A binder for this site has to cover exposed aromatic side chains while satisfying the charged groups around them. The target is the membrane-bound lysozyme inhibitor of C-type lysozyme from Yersinia enterocolitica serotype O:8 / biotype 1B, whose strands display a tryptophan and a phenylalanine among lysines and acidic residues.

Target sequence: CSLVQPKNETLHYQCGGTKLTVMQDNKQDKVSLVLDGKQLTLPQVRAASGAKYSDNHYTFWSKGNTAFVERDEKVIINDCRLLTTPNDSILQGEDR

Starting binder, a 119-residue nanobody: EVQLVESGGGLVQPGGSLTLSCAASGFSLSSSYRAWYRQAPGKKRELVAGIIGTHMIEYMDSVKGRFTISRDNAKNSVYLQMNSLRAEDTAVYYCAAERARGTDGLDYWGQGTLVTVSS

Backbone model:
């Protein structure tokens, strides 16, 4: 019996030469990520395309297996691709 | 004070090609979602193609393989290359944009450019 709905999904992205880890809270429609040692929690906002999470300063915007991070109208992390392997070691295969 | 200005519409024969352009002024939209919508007489406005950032691209099914969206951030512009045009592509084409910090979806719209595909 599962007592916990899946509400924390950890997503691992490769963004060029950088990796980004994003914790997705599906119950509260938020994402959390760590940038330069600071934790950000961004609520979901309306978007015409993709899934967009933004506060007054940062935006995490994803569509399918791709994403980027923007701060104050400038892209600071770009070309993110979700790391997933269907039958190999699972980078996102946490059951957490 | 962002303005979006479409150009490139006109009359073309079936099977022909057109390139639509959408120049933005006022500020750079390089981190934005840029999209082309179209509206034919008596029909609802529909998404034709969109691009978020540099390569998060989408197309409506009926235009895949015939239309290509691209953006040129140095010119603050997006383009829609339309090939193998058909009568059912006749519509007013609008470009639209959504800023990364926007909370209401598509915030900016052009006035539209008419594309007529007819013999």
């Amino acid at each position: 019996c599962s007592l916990v709905q899946p509400k924390n999904e950890t997503l691992h992205y490769q963004c060029g030469g950088t990796k980004l880890t994003v914790m997705q809270d599906n119950k509260q429609d938020k994402v959390s990520l760590v940038l330069d040692g600071k934790q950000l929690t961004l609520p979901q906002v309306r978007a015409a395309s993709g899934a967009k999470y933004s506060d007054n300063h940062y935006t995490f915007w994803s569509k399918g297996n791709t994403a980027f991070v923007e701060r104050d109208e400038k892209v600071i992390i770009n070309d993110c691709r979700l790391l997933t392997t269907p039958n190999d070691s699972i980078l996102q295969g946490e059951d957490r | 004070e962002v303005q979006l200005v479409e150009s490139g519409g006109g009359l073309v024969q079936p099977g022909g090609s057109l390139t639509l352009s959408c120049a933005a002024s006022g500020f750079s939209l390089s981190s934005s979602y840029r999209a082309w919508y179209r509206q034919a007489p008596g029909k609802k406005r529909e998404l034709v193609a969109g691009i978020i950032g540099t390569h998060m691209i989408e197309y409506m099914d009926s235009v895949k393989g015939r239309f290509t969206i691209s953006r040129d951030n140095a010119k603050n512009s997006v383009y829609l290359q339309m090939n193998s045009l058909r009568a059912e592509d006749t519509a007013v084409y609008y470009c639209a944009a959504e800023r990364a910090r926007g909370t209401d979806g598509l915030d900016y719209w052009g006035q539209g450019t008419l594309v007529t595909v007819s013999s």

Nothing here has been assayed; all structures and effects on binding are computed predictions. Numbering is sequential along each chain and follows no antibody scheme. Edited residues always belong to the binder and their partners to the target. Each mutant is compared with the parent sequence, the best design so far.

The first mutant changes serine 30 to arginine, glycine 53 to leucine and aspartate 104 to glycine. Ser30 has no steady partner, Gly53 grazes target Phe68, and Asp104 grazes Arg46. These edits may leave the binder about as potent as the parent sequence, which is kept. Leu53 now rests against Phe68, but binder Ile52 loses target Ser49 and Lys63, so gains and losses may cancel.

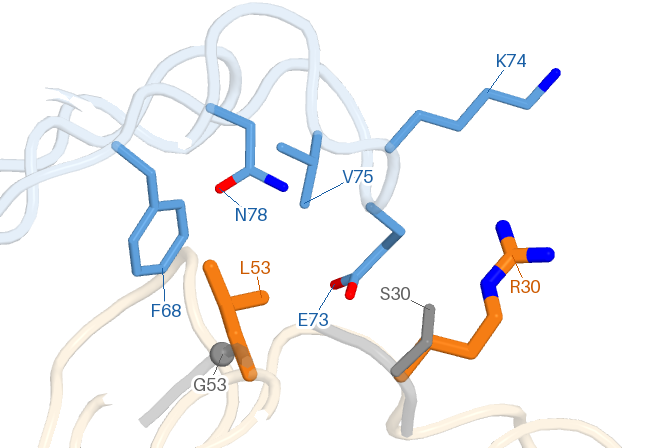
Glycine 53 to leucine and serine 30 to arginine near target Phe68, Glu73 and Lys74, with old side chains gray, new ones orange and target residues blue. Dashes in these pictures mark polar contacts in a single prediction; only those that persist from model to model count as bonds in the text.

Next come isoleucine 52 to leucine, arginine 99 to threonine and aspartate 104 to glycine. In CDR2, Ile52 touches target Ser49, Trp61, Lys63 and Phe68; in CDR3, the Arg99 backbone hydrogen-bonds to Lys52 and Asp104 skims Arg46. Placed in the parent sequence, the edits probably shift predicted binding unfavorably and are dropped. Leu52 misses Ser49, and binder Arg101 loses its salt bridge to target Glu73, either of which could contribute.

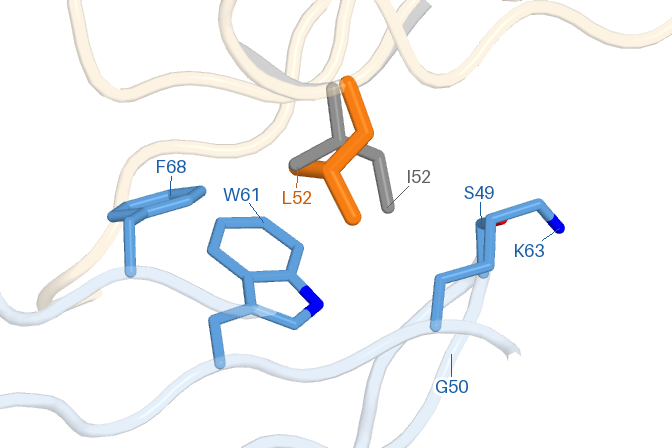
Isoleucine 52 to leucine beside target Ser49, Trp61, Lys63 and Phe68.

Another mutant combines glycine 53 to leucine, arginine 99 to serine and threonine 103 to aspartate. The old residues respectively graze target Phe68, hold Lys52 through the backbone and lean on Val45. With these edits, the binder is predicted to become far weaker, and the parent sequence stays. Leu53 reaches Phe68 and Ser99 keeps the backbone bond. Asp103 sets a charge against nonpolar Val45, a plausible cost because carboxylates give up water reluctantly.

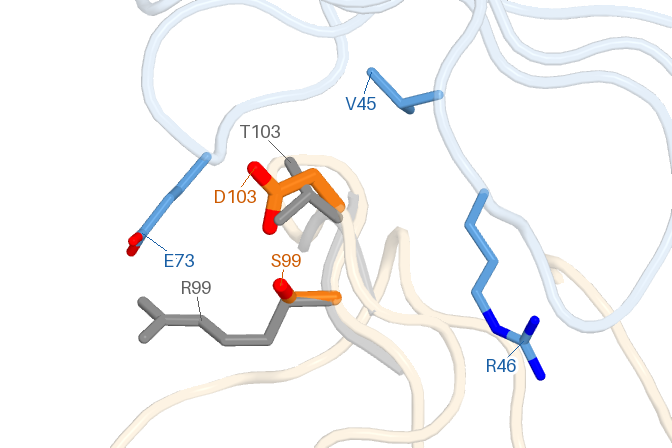
Arginine 99 to serine and threonine 103 to aspartate, with target Val45, Arg46 and Glu73.

Serine 31 to lysine, alanine 100 to glutamate and threonine 103 to valine follow. Ser31 touches target Glu70 and Thr103 touches Val45, while Ala100 nestles against Thr59, Trp61 and Glu70. This mutant shows greatly reduced predicted binding and is discarded. It cannot be placed reliably on the target, so its contacts are unknown, though a glutamate in that small space might both crowd and repel Glu70.

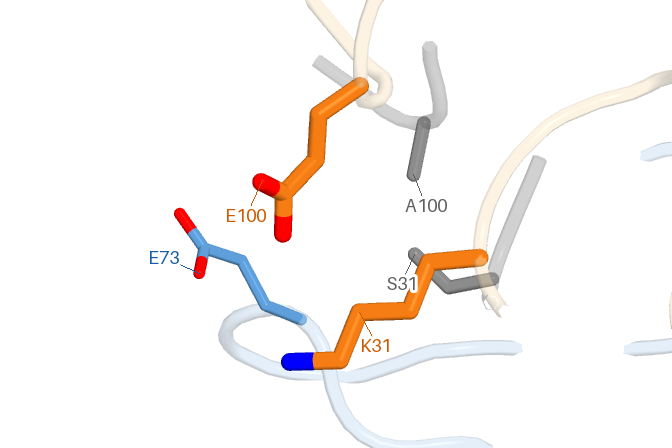
Alanine 100 to glutamate and serine 31 to lysine, with target Glu73 and the old binder laid onto the new pose.

The next edits are methionine 56 to isoleucine, threonine 103 to tryptophan and leucine 106 to isoleucine. Met56 lies along target Lys63, Thr66, Ala67 and Phe68, Thr103 meets Val45, and Leu106 meets Ala48. The set may render the binder less potent and is not kept. CDR3 gains bonds to target Arg46, but Ile56 no longer reaches Phe68, perhaps because it is shorter and branched.

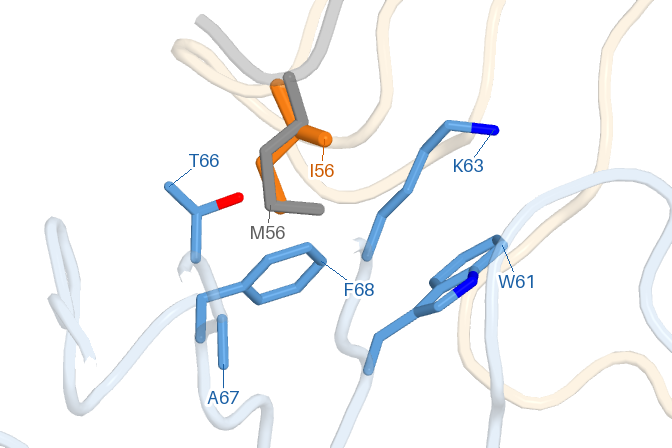
Methionine 56 to isoleucine near target Lys63, Thr66, Ala67 and Phe68.

A CDR2 mutant carries isoleucine 52 to tryptophan, threonine 54 to serine and methionine 56 to glutamate. Ile52 and Met56 share target Lys63 and Phe68, and Thr54 brushes Asn78 and Asp79. In the parent sequence, these edits shift modelled binding unfavorably and are abandoned. Trp52 spreads across the strands, while Glu56 leaves Lys63 and Phe68 and forms a salt bridge with Arg81. That bridge may not repay the loss of methionine's nonpolar cover.

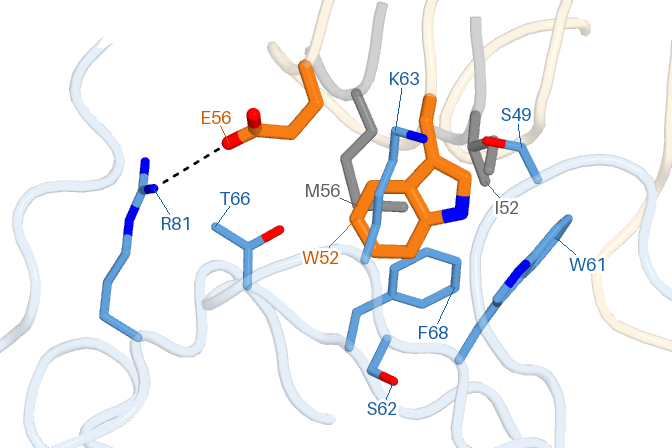
Isoleucine 52 to tryptophan and methionine 56 to glutamate, with target Trp61, Lys63, Phe68 and Arg81.

Serine 31 to leucine is then joined by glycine 53 to leucine and arginine 99 to threonine. Ser31 touches target Glu70, Gly53 hardly reaches Phe68, and the Arg99 backbone holds Lys52. Once edited, the binder is predicted to become tighter, and this becomes the parent sequence. Leu53 covers Phe68 and Val75. Leu31 has no steady partner, but binder Leu29 now meets target Glu73, and binder Ser32 engages Trp61 and Glu70. A resettled CDR1 may help, since Leu53 has appeared before without a gain.

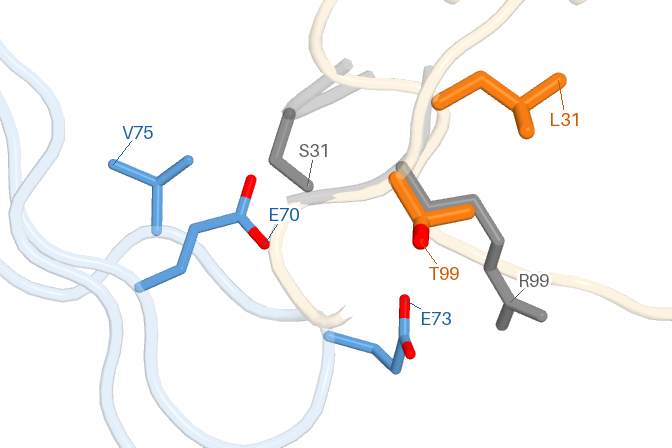
Arginine 99 to threonine and serine 31 to leucine, with target Glu70, Glu73 and Val75.

The following mutant changes serine 32 to leucine, isoleucine 52 to leucine and aspartate 104 to glycine. Ser32 touches target Trp61 and hydrogen-bonds to Glu70, Ile52 spans Ser49, Lys63 and both aromatics, and Asp104 skims Arg46. It shows improved predicted binding and is carried forward. Leu32 and Leu52 each lie against Trp61 and Phe68, and binder Arg101 gains bonds to target Thr59 and Glu70. Leu32 shielding the rings from water is a likely cause, though it is not tested alone.

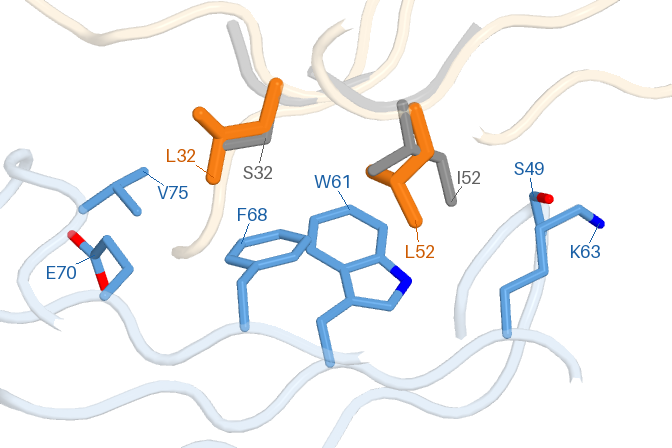
Isoleucine 52 to leucine and serine 32 to leucine around target Trp61, Phe68 and Glu70.

Next are serine 28 to threonine, serine 30 to arginine and glycine 102 to serine. Of the old residues, only Ser30 has a steady partner, hydrogen-bonding to target Glu73. The edits may render the binder more potent, and all enter the parent sequence. Arg30 lies along Glu73 and keeps its backbone bond, the Ser102 backbone bonds to target Lys52, and Thr28 stays free. Serine, less flexible than glycine, may steady CDR3.

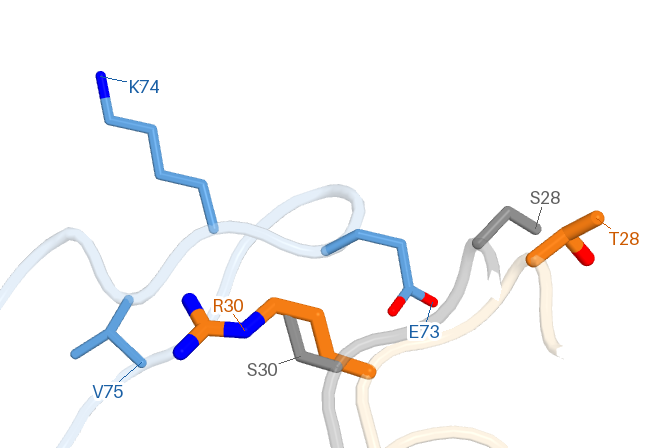
Serine 30 to arginine and serine 28 to threonine, with target Glu73, Lys74 and Val75.

Leucine 52 to tyrosine, arginine 101 to histidine and glycine 104 to glutamine come together. Leu52 covers the target aromatics, Gly104 grazes Arg46, and Arg101 bonds to Thr59 and forms salt bridges with Glu70 and Glu73. Placed in the parent sequence, they shift predicted binding very unfavorably and are rejected. No dependable pose emerges. Histidine, short and mostly neutral, probably cannot sustain those bridges, and tyrosine may crowd the rings.

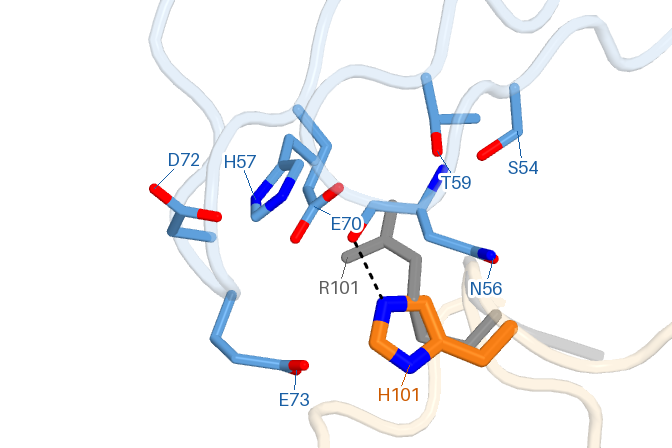
Arginine 101 to histidine among target Asn56, Thr59, Glu70 and Glu73.

Another mutant returns arginine 30 to serine, leucine 52 to isoleucine and leucine 53 to glycine. Arg30 contacts target Glu73, Leu52 touches Trp61, and both leucines meet Phe68. With these edits, the binder is expected to become far weaker, so the parent sequence stands. Ser30 and Ile52 keep those partners, but Gly53 scarcely reaches Phe68 and binder Leu32 loses it. Uncovering that ring is the likely cost.

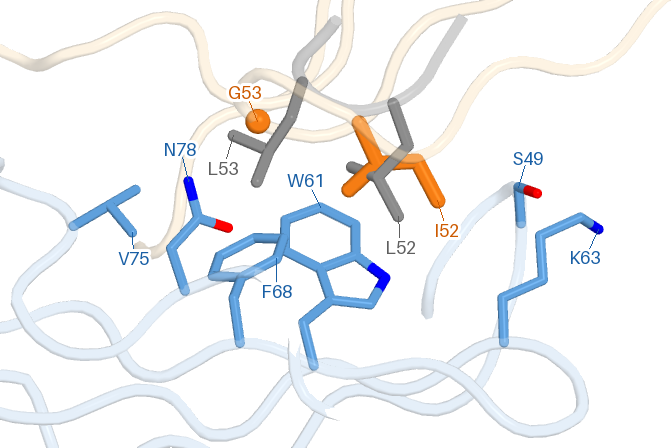
Leucine 52 to isoleucine and leucine 53 to glycine beside target Ser49, Trp61 and Phe68.

Within CDR3, threonine 99 to serine accompanies glycine 104 to serine and leucine 106 to valine. The Thr99 backbone holds target Lys52, Gly104 skims Arg46, and Leu106 rests on Ala48. The mutant shows essentially unchanged predicted binding and is not adopted. Ser99 keeps the bond, as suits a backbone contact, while Val106 draws back from Ala48, suggesting some tolerance at this edge.

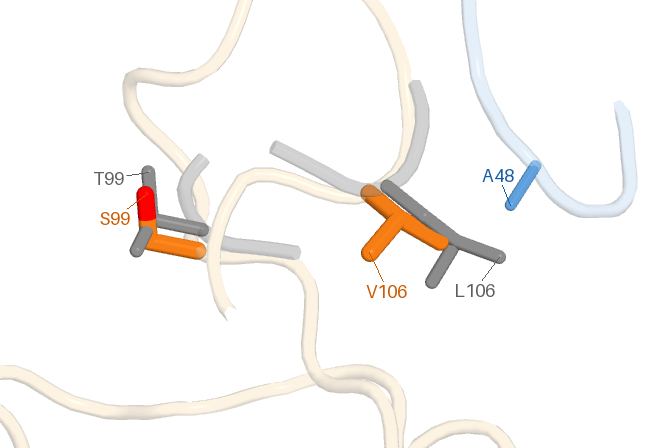
Threonine 99 to serine and leucine 106 to valine, with target Ala48.

Arginine 30 to serine and leucine 52 to isoleucine recur, now with glycine 104 to aspartate. The old residues meet target Glu73, the aromatics and, faintly, Arg46. The edits may leave the binder equally potent, and the parent sequence is retained. Ser30 hydrogen-bonds to Glu73, Ile52 keeps both rings, and Asp104 forms a salt bridge with Arg46. This points to the removal of Leu53 as the earlier problem, although the new bridge could be compensating here.

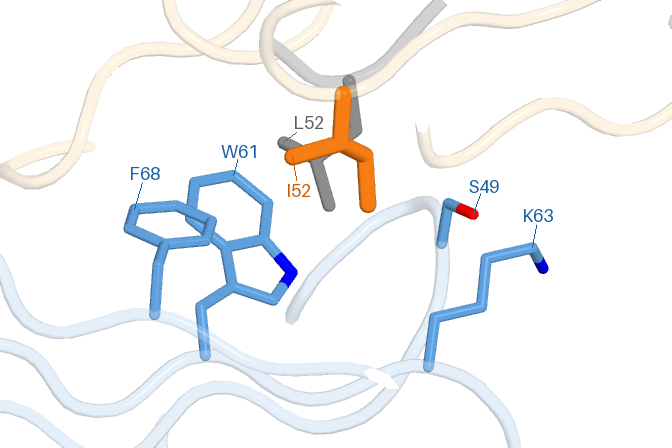
Leucine 52 to isoleucine near target Ser49, Trp61, Lys63 and Phe68.

Tyrosine 33 to glutamate, glutamate 98 to phenylalanine and glycine 105 to glutamine are tried next. All three old residues border the target loop around Ala48, Gly105 only lightly. Tyr33 and Glu98 also touch Trp61, and Glu98 pairs with Lys52. In the parent sequence, the edits shift computed binding very unfavorably and are dropped. The complex cannot be modelled with confidence; losing an aromatic contact and a salt bridge together could explain the decline.

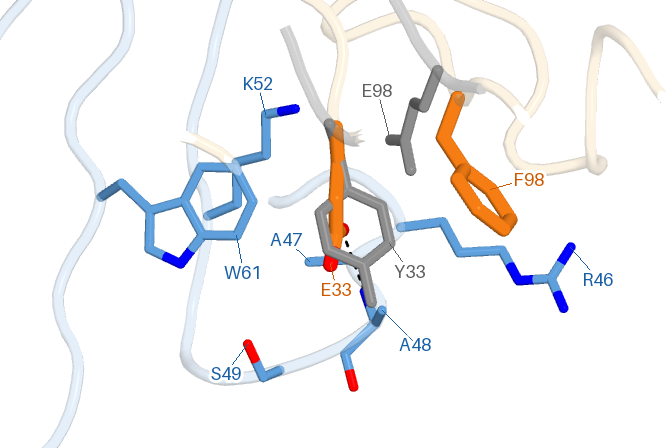
Tyrosine 33 to glutamate and glutamate 98 to phenylalanine near target Ala48, Lys52 and Trp61, with the old binder laid onto the new pose.

A further mutant changes leucine 32 to tryptophan, serine 102 to glutamine and glycine 104 to serine. Leu32 sits on target Trp61 and Phe68, the Ser102 backbone holds Lys52, and Gly104 brushes Arg46. Once edited, the binder is predicted to become far weaker and is set aside. Its placement is uncertain. Since Ser104 is tolerated in another mutant, excess bulk at 32 or 102 seems the likelier cause.

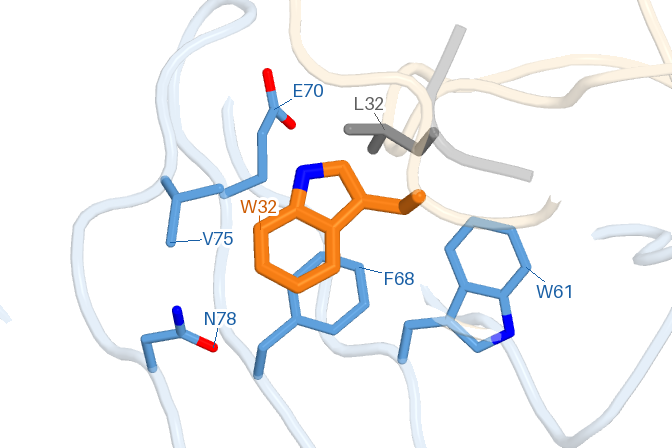
Leucine 32 to tryptophan beside target Trp61, Phe68 and Glu70.

Leucine 29 to serine, leucine 53 to glycine and glycine 104 to lysine follow. Leu29 touches target Glu73, Leu53 covers Phe68, and Gly104 grazes Arg46. This mutant shows reduced predicted binding and is not kept. Ser29 has no steady partner, Lys104 only skims Arg46, and Gly53 and binder Met56 fall back from Phe68. Exposure of that ring again looks costly.

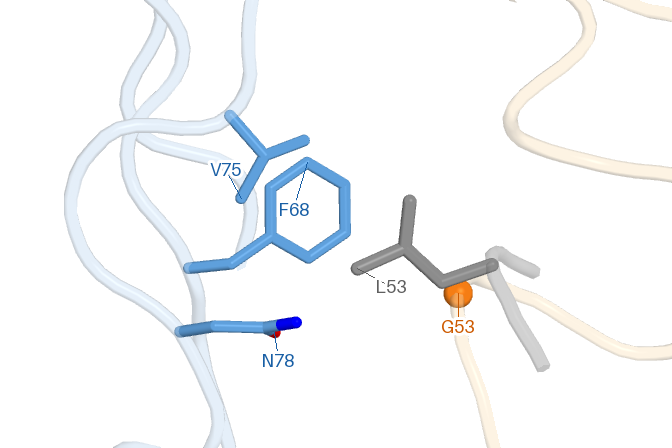
Leucine 53 to glycine near target Phe68, Val75 and Asn78.

Leucine 32 to serine is combined with threonine 103 to aspartate and glycine 104 to aspartate. Leu32 covers both target aromatics, and the other two lightly touch Arg46. The edits may render the binder far less potent and are discarded. Ser32 still reaches the rings and bonds to Glu70, and Asp104 pairs with Arg46, but Asp103 again meets Val45. That mismatch and thinner nonpolar cover may outweigh the new polar bonds.

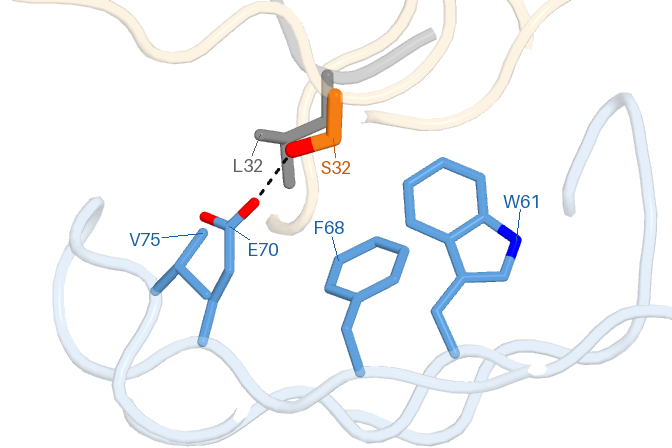
Leucine 32 to serine beside target Trp61, Phe68 and Glu70.

The best design overall is the ninth mutant, predicted to bind far better than the start. It carries Thr28, Arg30, Leu31, Leu32, Leu52, Leu53, Thr99, Ser102 and Gly104.

Its sequence: EVQLVESGGGLVQPGGSLTLSCAASGFTLRLLYRAWYRQAPGKKRELVAGILLTHMIEYMDSVKGRFTISRDNAKNSVYLQMNSLRAEDTAVYYCAAETARSTGGLDYWGQGTLVTVSS

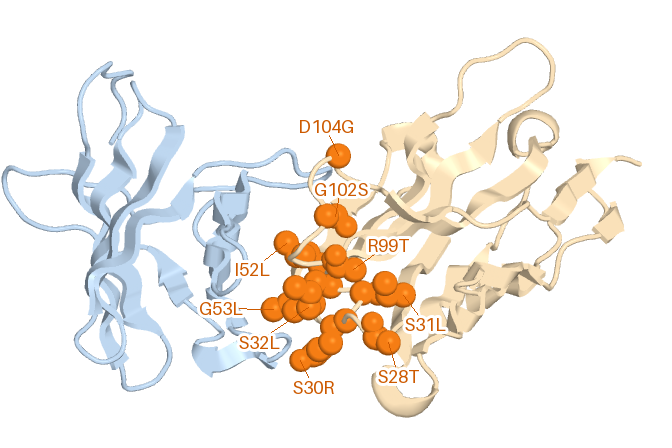
The whole final complex, with the target pale blue, the binder pale orange and side chains that differ from the start as orange spheres.

The predictions favor medium-sized nonpolar side chains over target Trp61 and Phe68: leucine at binder positions 32 and 53, leucine or isoleucine at 52, and methionine at 56, with Tyr33 alongside. Around them they favor matched charges, with binder Glu58 facing target Lys63, binder Glu98 facing target Lys52, and binder Arg101 facing target Glu70 and Glu73. Binder positions 99 and 102 hold Lys52 through the backbone, and small polar residues suit both.

Choices to avoid in the binder appear to be large aromatics at 32 or 52, glycine at 53, and acidic residues at 100 or 103. Extra bonds to target Arg46 never accompany a predicted gain. These preferences are inferred from grouped edits and depend on context: Leu52, Thr99 and Gly104 together probably hurt the starting binder, yet all belong to the design the predictions favor most.